Q: The target is a DUF3349 domain-containing protein from Limnothrix.

Target sequence: MLLPPAIRDYVKAQFPIEQQETVLGILVNYPQDPAATAHTEQVLMAALTLAGGNLGQLKAYVEVAIEDEAELLGWAAAEGMHP

Starting nanobody: QVQLQESGGGLVQAGGSLRLSCAASGTISGIYLSGWYRQAPGKEREFVATITSGGSTYYADSVKGRFTISRDNAKNTVYLQMNSLKPEDTAVYYCAVNVRSGDSGSYWGQGTQVTVSS

Co-folded model of the target and the binder:
């Protein structure tokens, strides 16, 4: 899967340089429906935003997203209440 | 709604250990994540550890190998075992959960002070 520039730019801005390859690898390997690419991009951006530049948090949010994408999206929509 | 109560904080010498507890009560339909965060004076709140519904654990780099998060689902309680404590670990520690209810996504405890003397 090719990651769009918005996701790549966010990773460059928010994660330490030594973790960026690992972050991109997690996102590239995210399970996706080829017919729902825009939805998958929304989910990945939500996980990134919630993680706030922390790799461990990103791994946890990606695990949640694999279980229930709608729940994760709801959390992201409630911005400002994120720890 | 969910209420969280932290306990187990206190004063300890460097090299010592503490175990924090976070008991959850209230209307709990499902917890996706349980975690610990901390805030030292003059610093932003930072992630410490999280445990997922599937049992996976993730840690901040600064605590890996020293801290262990665990969960007792029968008691709706999450623990943080803190070993080899350093003065840099001094902070107010907060428990937080992300729940299934689909609301704001997180509930927080009031915090418990951990002070590590040199």
């Amino acid at each position: 899967m090719l990651l769009p520039p918005a996701i790549r730019d966010y990773v460059k801005a928010q994660f330490p340089i030594e973790q960026q390859e690992t972050v991109l690898g997690i996102l590239v390997n995210y399970p996706q429906d080829p017919a729902a690419t825009a939805h998958t991009e929304q989910v990945l951006m939500a996980a990134l935003t919630l993680a706030g530049g922390n790799l461990g948090q990103l791994k946890a949010y990606v695990e949640v997203a694999i279980e229930d994408e709608a729940e994760l999206l709801g959390w992201a929509a409630a911005e400002g209440m994120h720890p | 709604q969910v209420q969280l109560q932290e306990s187990g904080g206190g004063l300890v010498q460097a090299g010592g250990s503490l175990r924090l507890s976070c008991a959850a009560s209230g209307t709990i339909s499902g917890i996706y994540l349980s975690g610990w965060y901390r805030q030292a004076p003059g610093k932003e709140r930072e992630f410490v550890a999280t445990i997922t519904s599937g049992g996976s654990t993730y840690y901040a780099d600064s605590v890996k190998g020293r801290f262990t998060i665990s969960r007792d689902n029968a008691k709706n309680t999450v623990y943080l075992q803190m070993n080899s404590l350093k003065p840099e670990d001094t902070a107010v520690y907060y428990c937080a959960v992300n729940v299934r209810s689909g609301d704001s996504g997180s509930y927080w405890g009031q915090g418990t002070q951990v002070t590590v003397s040199s």

A: All structures here are modelled, so every effect on binding is a prediction rather than a measurement.

Q: The first candidate gives the binder leucine in place of Val99 and proline in place of Asp103, both in CDR3. What happens?

A: Predicted binding is about the same, so the starting design stays. Val99 only grazes the target's Glu71 and Trp75, and leucine grazes Glu71 alone. Proline gives up Asp103's faint contact with Trp75. Neither original side chain seems to contribute much.

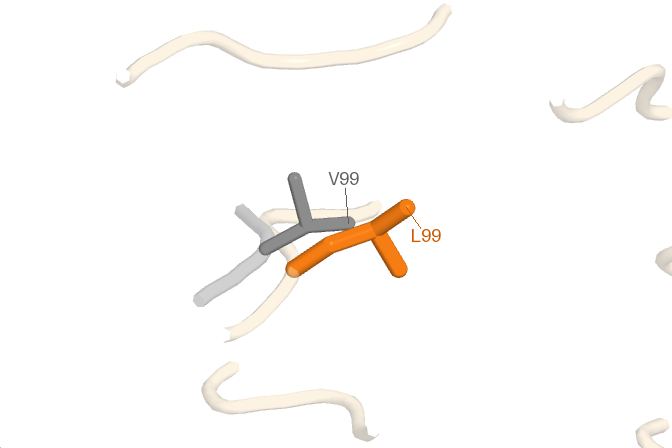
Leucine in place of Val99, with the old side chain gray and the new one orange; target residues, blue in close-ups, are too distant to appear here. Throughout, dashed lines are the polar contacts of just the one model drawn; some don't hold up in repeat predictions, and the text doesn't count them.

Q: What about tyrosine in place of Asn98 and histidine in place of Ser104, also in CDR3?

A: This is expected to be a stronger binder, and it becomes the best design so far. Asn98 rests against the target's Trp75, while the larger tyrosine also reaches Pro83 and hydrogen-bonds to His82. Ser104 merely brushes the target's Ala78, whereas histidine lies against Gly74 and hydrogen-bonds to Glu71. The binder's Trp108 also gains a hydrogen bond to the target's Met81 backbone. Either replacement could supply the benefit.

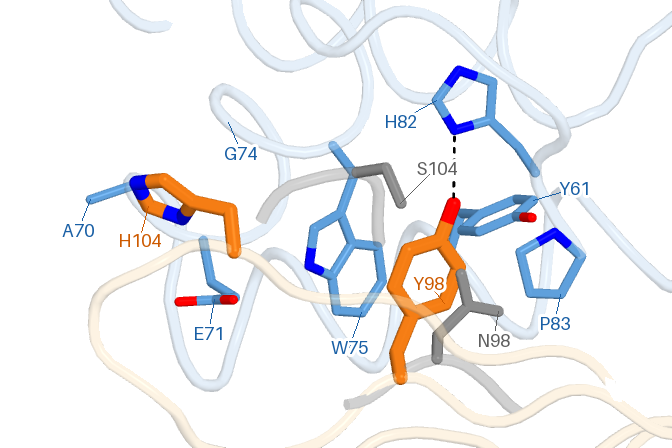
Tyrosine in place of Asn98 and histidine in place of Ser104, near the target's Glu71, Gly74, Trp75, His82 and Pro83.

Q: And histidine in place of Tyr32 in CDR1, with serine in place of both Val99 and Gly102?

A: Predicted binding is far weaker, and the candidate has no reliable placement on the target. Tyr32 lies against the target's Val64, Glu67, Glu71 and Trp75 and hydrogen-bonds to Asp68, while Val99 and Gly102 make little or no contact. Losing the tyrosine is a plausible cause, though the serines could also alter CDR3.

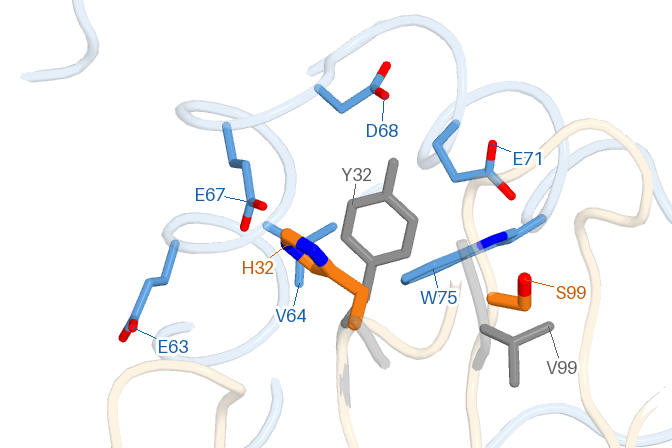
Histidine in place of Tyr32 and serine in place of Val99, overlaid on the earlier pose near the target's Val64, Asp68, Glu71 and Trp75.

Q: How does arginine in place of Tyr32 fare alone?

A: It is predicted to impair binding, so tyrosine stays. Arginine forms salt bridges with the target's Glu67 and Glu71 and still meets Trp75, but gives up Val64 and the hydrogen bond to Asp68. The binder's Ser53 also loses its hydrogen bond to Glu67, and its Thr52 leaves the target's Ala60. The charge pairs and some gains elsewhere apparently fail to cover these losses.

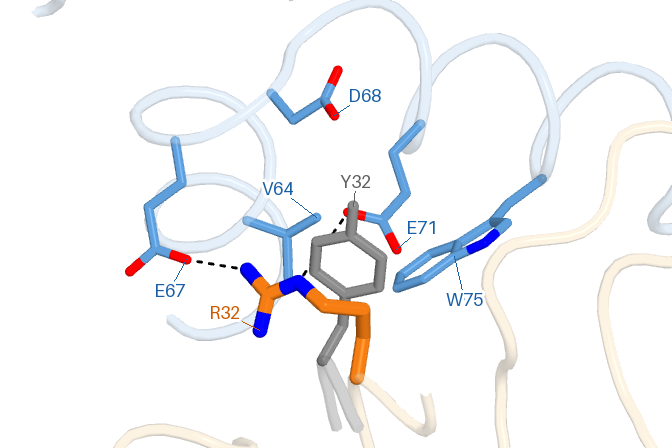
Arginine in place of Tyr32, beside the target's Val64, Glu67, Asp68, Glu71 and Trp75.

Q: What about phenylalanine in place of Tyr32 and tyrosine in place of its neighbor Leu33?

A: This is expected to be a far weaker binder, with no dependable bound structure. Phenylalanine lacks the hydroxyl that can bond to the target's Asp68. Leu33 nestles among the target's Tyr61, Val64 and Trp75, where tyrosine may be too bulky. The two effects cannot be separated.

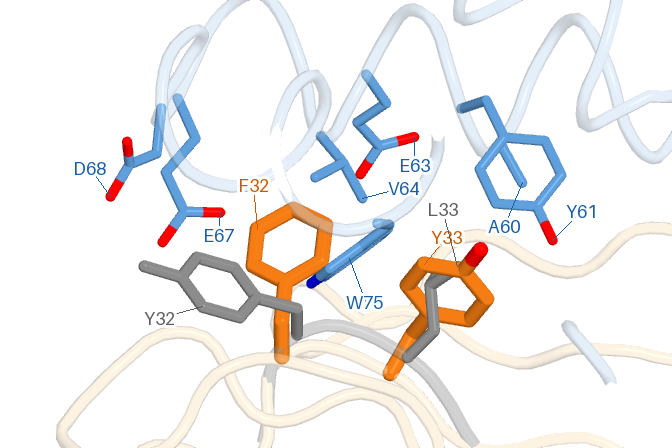
Phenylalanine in place of Tyr32 and tyrosine in place of Leu33, overlaid on the earlier pose near the target's Tyr61, Val64, Asp68 and Trp75.

Q: Suppose arginine in place of Tyr32 comes with leucine in place of Thr52 and arginine in place of Ser101?

A: Predicted binding is stronger, and all three carry forward. The binder shifts, with Arg32 again pairing with the target's Glu67 and Glu71. In CDR2, leucine gives up threonine's hydrogen bond to the target's Glu63 but stays against Ala60 and Glu63 and adds nonpolar contact with Val64. Arg101, like the serine, only skims Glu71, and the binder's Tyr98 gains a hydrogen bond to the target's Glu79. Since Arg32 alone is unfavorable, one or both companions probably make the difference.

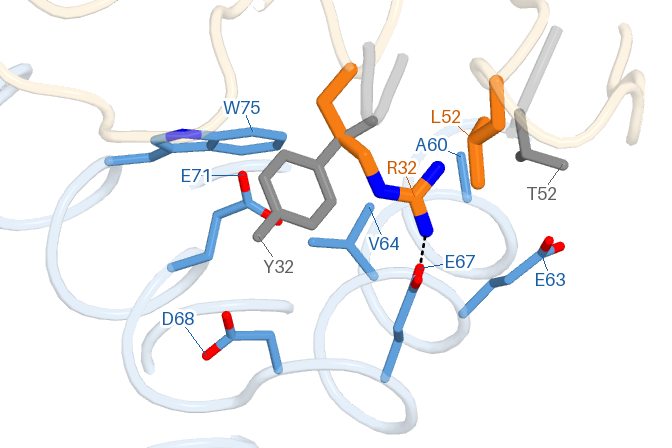
Arginine in place of Tyr32 and leucine in place of Thr52, near the target's Ala60, Glu63, Val64, Glu67 and Glu71.

Q: What follows from tyrosine in place of Arg32, lysine in place of Leu52 and tyrosine in place of Arg101?

A: Together they are predicted to impair binding greatly, leaving the binder's position uncertain. Tyrosine cannot keep the salt bridges to the target's Glu67 and Glu71, and lysine brings a charge toward the nonpolar Ala60 and Val64. Because Tyr32 is tolerated in earlier designs, the lysine is a reasonable suspect, but it is not tested alone.

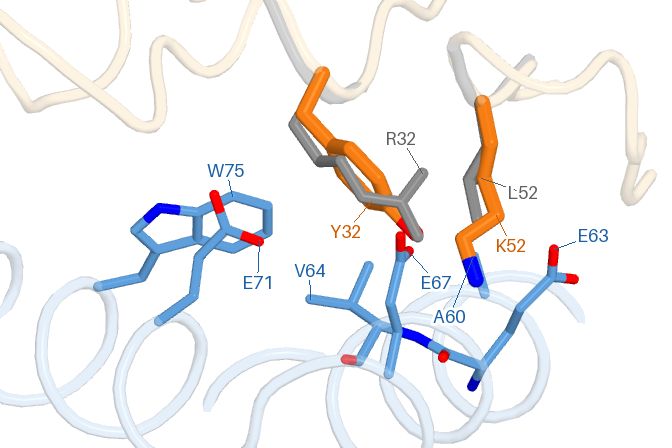
Tyrosine in place of Arg32 and lysine in place of Leu52, overlaid on the earlier pose near the target's Ala60, Val64, Glu67 and Glu71.

Q: And asparagine in place of both Arg32 and Tyr58?

A: Predicted binding is much weaker, and no convincing complex emerges. Tyr58, in CDR2, spreads over the target's Gly56, Lys59 and Ala60 and hydrogen-bonds to Glu63. Short, neutral asparagine probably replaces neither that ring nor Arg32's salt bridges.

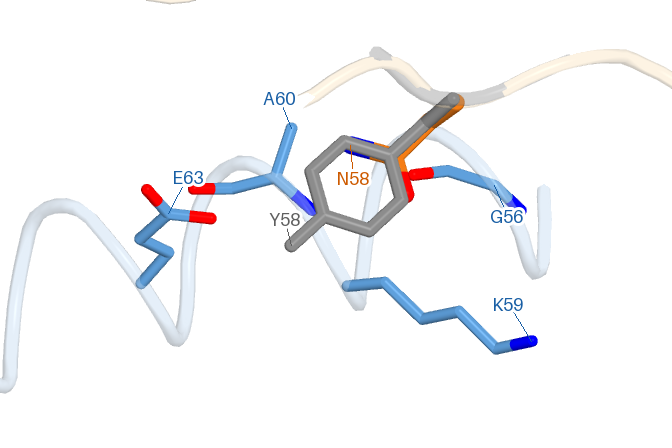
Asparagine in place of Tyr58, overlaid on the earlier pose beside the target's Gly56, Lys59, Ala60 and Glu63.

Q: What does leucine in place of Val99 do by itself?

A: It is predicted to improve binding and joins the best design so far. Both residues hydrogen-bond to the target's Trp75 through their backbone. The binder's Gly102 gains a backbone-to-backbone hydrogen bond with Trp75, while its Arg100 eases away from the target's Glu71. Leucine may act through loop shape. Its earlier neutral showing, alongside Pro103 in the starting design, suggests that context matters.

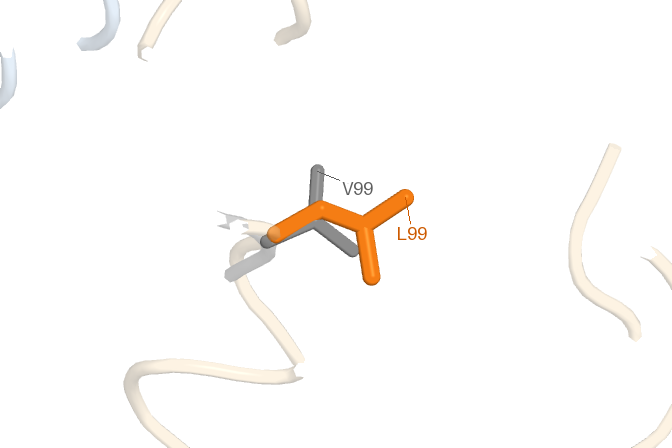
Leucine in place of Val99, with no target residue near enough to show.

Q: How about alanine in place of Leu52 and serine in place of Tyr58?

A: The candidate is expected to be a far weaker binder and cannot be placed with confidence. Both CDR2 side chains shrink, which probably uncovers much of the target helix from Gly56 to Val64. Either loss could dominate.

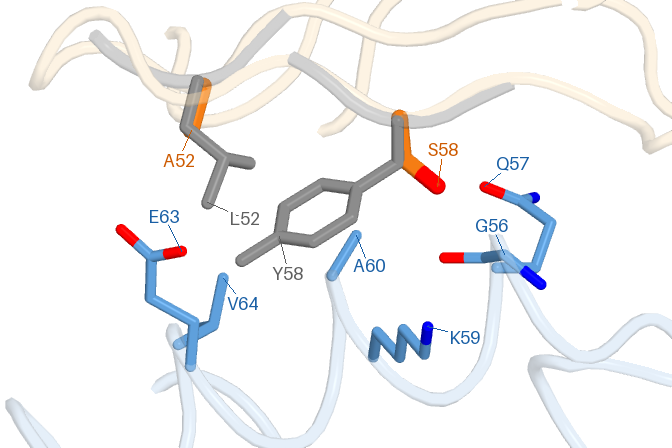
Alanine in place of Leu52 and serine in place of Tyr58, overlaid on the earlier pose near the target's Gly56, Ala60, Glu63 and Val64.

Q: What about methionine in place of Leu33, proline in place of Arg100 and glycine in place of Ser106?

A: Predicted binding is weaker, so none is kept. Methionine preserves contact with the target's Tyr61 and Trp75, and proline, like arginine, only brushes Glu71. Glycine loses Ser106's backbone and side-chain hydrogen bonds to the target's Glu79, and the binder's Gly102 loses its bond to Trp75. These losses may outweigh a new salt bridge from the binder's Arg101 to the target's Asp68.

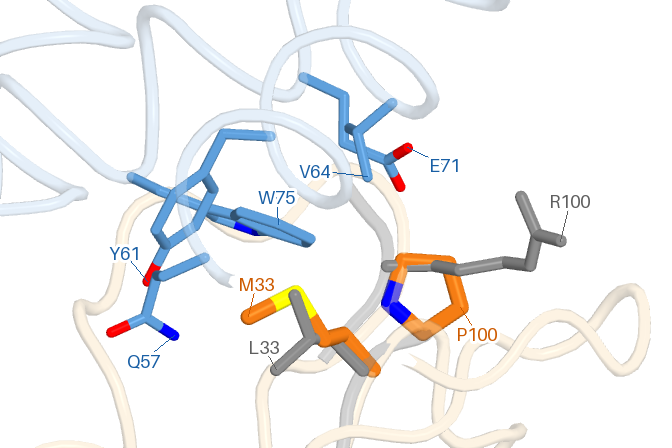
Methionine in place of Leu33 and proline in place of Arg100, near the target's Tyr61, Glu71 and Trp75.

Q: And arginine in place of both Leu33 and Ser106?

A: This pair is predicted to impair binding severely, with no trustworthy arrangement of the two proteins. Leu33 sits against the target's aromatic Tyr61 and Trp75, where burying a charge is probably costly. Position 106 faces the target's acidic Glu79, a more natural partner for arginine.

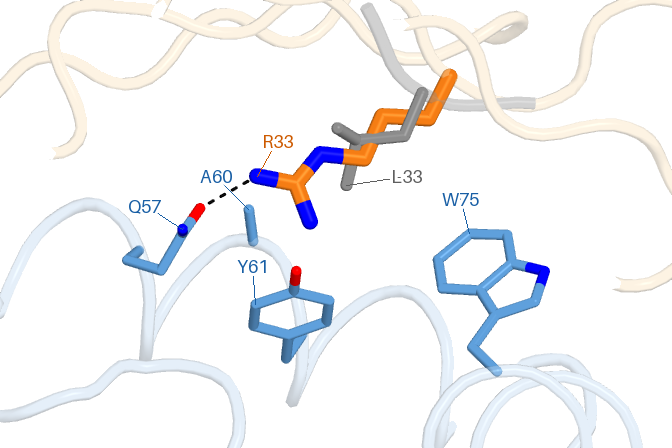
Arginine in place of Leu33, beside the target's Gln57, Ala60, Tyr61 and Trp75.

Q: What happens with asparagine in place of Tyr59 in CDR2?

A: Predicted binding is essentially unchanged, and tyrosine stays. Either residue makes only glancing contact with the target's Gly56, so this ring seems to matter little at the interface.

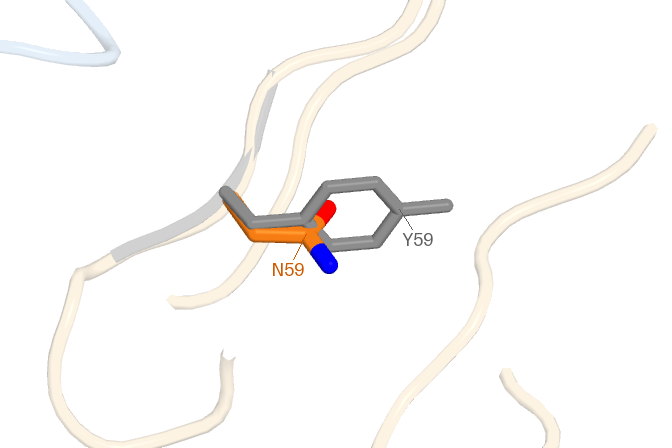
Asparagine in place of Tyr59, with no target residue close enough to draw.

Q: How about threonine in place of Tyr98, leucine in place of Gly105 and histidine in place of Ser106?

A: This is expected to be a much weaker binder. Tyr98 now lies against the target's Tyr61 and Trp75 and hydrogen-bonds to Glu79, whereas threonine retains only Trp75. Leucine loses Gly105's light contact with the target's Ala78 and Glu79, and histidine bonds to Glu79 without serine's backbone bond. The binder's Leu33 and Leu52 also lose the target's Tyr61 and Val64, respectively, suggesting a wider loosening.

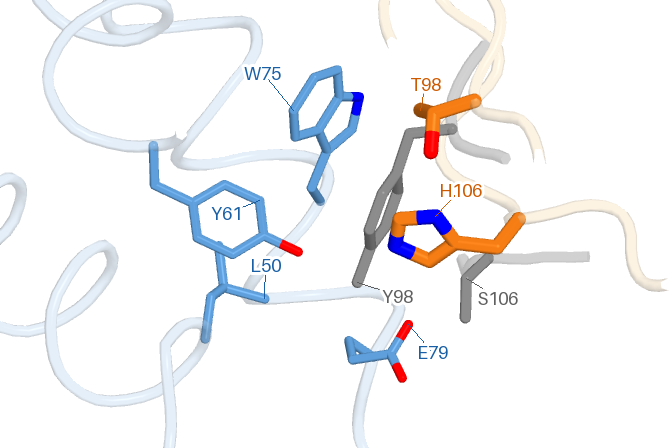
Threonine in place of Tyr98 and histidine in place of Ser106, near the target's Leu50, Tyr61, Trp75 and Glu79.

Q: And isoleucine in place of Ser56, with asparagine in place of Arg100?

A: Predicted binding is far weaker, and how the candidate would sit is unclear. Ser56, in CDR2, hydrogen-bonds to the target's Glu63, which isoleucine's bulky nonpolar side chain cannot do. Arg100 hardly reaches the target's Glu71, but its charge may still matter near this acidic surface.

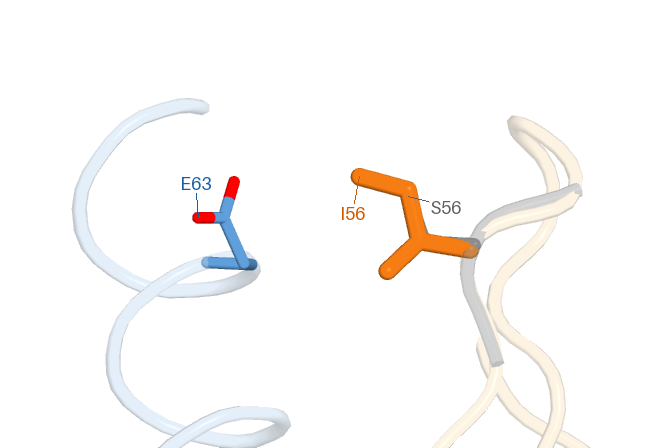
Isoleucine in place of Ser56, beside the target's Glu63.

Q: What does proline in place of Asp103 do alone?

A: Predicted binding stays about level, so aspartate remains. Asp103 has no lasting contact, and proline only skims the target's Gly74 and Ala78. The binder's Gly102 loses its bond to the target's Trp75 at no evident cost, so that bond alone is unlikely to explain Leu99's benefit.

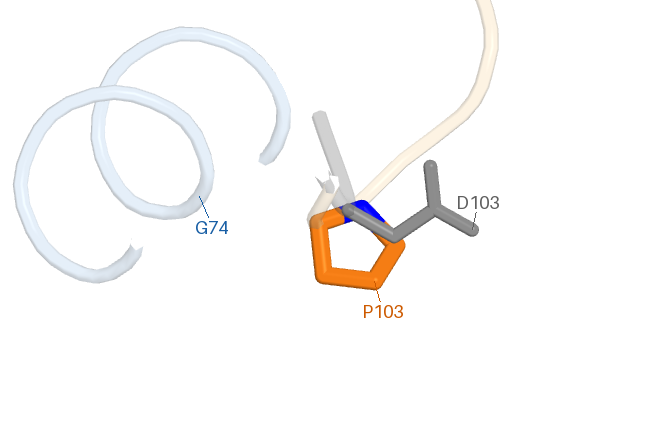
Proline in place of Asp103, beside the target's Gly74.

Q: What about serine in place of Gly102 and arginine in place of Ser106?

A: They are predicted to improve binding, and both are kept. Arginine preserves the backbone hydrogen bond to the target's Glu79 and exchanges the side-chain one for a salt bridge. Ser102 gives up glycine's bond to the target's Trp75. The binder's Arg101 gains a salt bridge with the target's Asp68 and settles against Glu71, although the binder's Tyr37 and Leu52 lose some packing. Better charge pairing is a likely reason, but neither replacement is isolated. The result also points to Arg33 as the likelier problem in the earlier candidate containing Arg106.

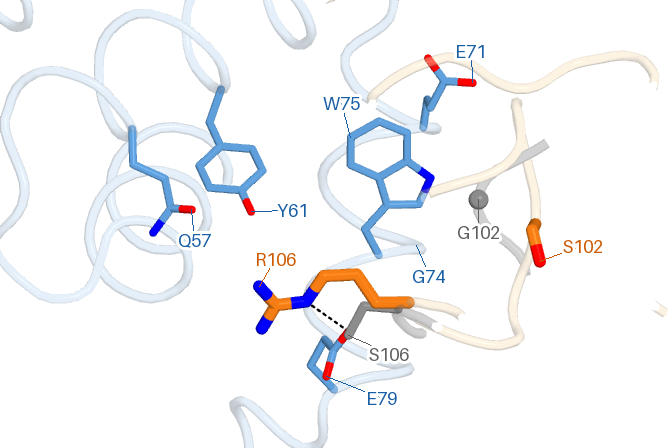
Serine in place of Gly102 and arginine in place of Ser106, near the target's Glu71, Gly74, Trp75 and Glu79.

Q: Which design is best overall?

A: That last candidate, which is expected to be a far stronger binder than the start and has a confidently modelled interface. Its new residues are Arg32, Leu52, Tyr98, Leu99, Arg101, Ser102, His104 and Arg106.

Final sequence: QVQLQESGGGLVQAGGSLRLSCAASGTISGIRLSGWYRQAPGKEREFVATILSGGSTYYADSVKGRFTISRDNAKNTVYLQMNSLKPEDTAVYYCAVYLRRSDHGRYWGQGTQVTVSS

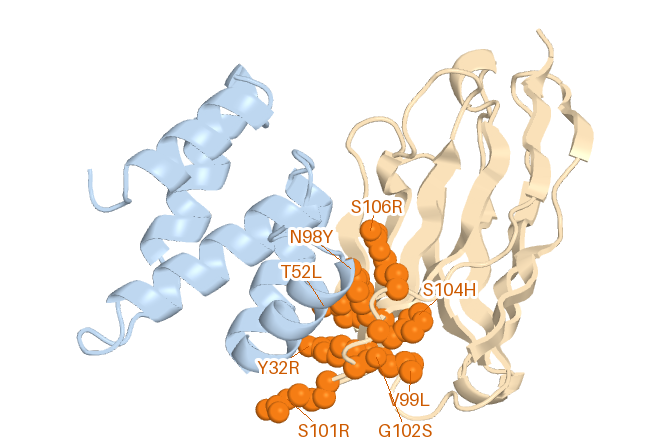
The whole final complex, with the target pale blue, the binder pale orange and side chains that differ from the start as orange spheres.

Q: What does this target want from a binder?

A: The predictions favor uncharged packing surrounded by well-placed positive charge. The target's Tyr61 and Trp75 suit a medium-sized nonpolar residue at binder position 33 and tyrosine at 98. Its helix from Gly56 to Val64 suits the binder's nonpolar Leu52, small polar Ser56 and aromatic Tyr58, with framework Tyr37 and Phe47 meeting the target's Gln57. Its acidic residues pair with binder arginines: Glu67 and Glu71 with Arg32, Asp68 with Arg101, and Glu79 with Arg106. Arg32 is favored only with accompanying replacements, and Leu99 appears to help indirectly.

On the binder, the predictions disfavor candidates with charge or a large ring at 33, lysine or alanine at 52, isoleucine at 56, small side chains at 58 or 98, or glycine at 106. Each of these comes from combined replacements, so the blame on any one position remains an inference.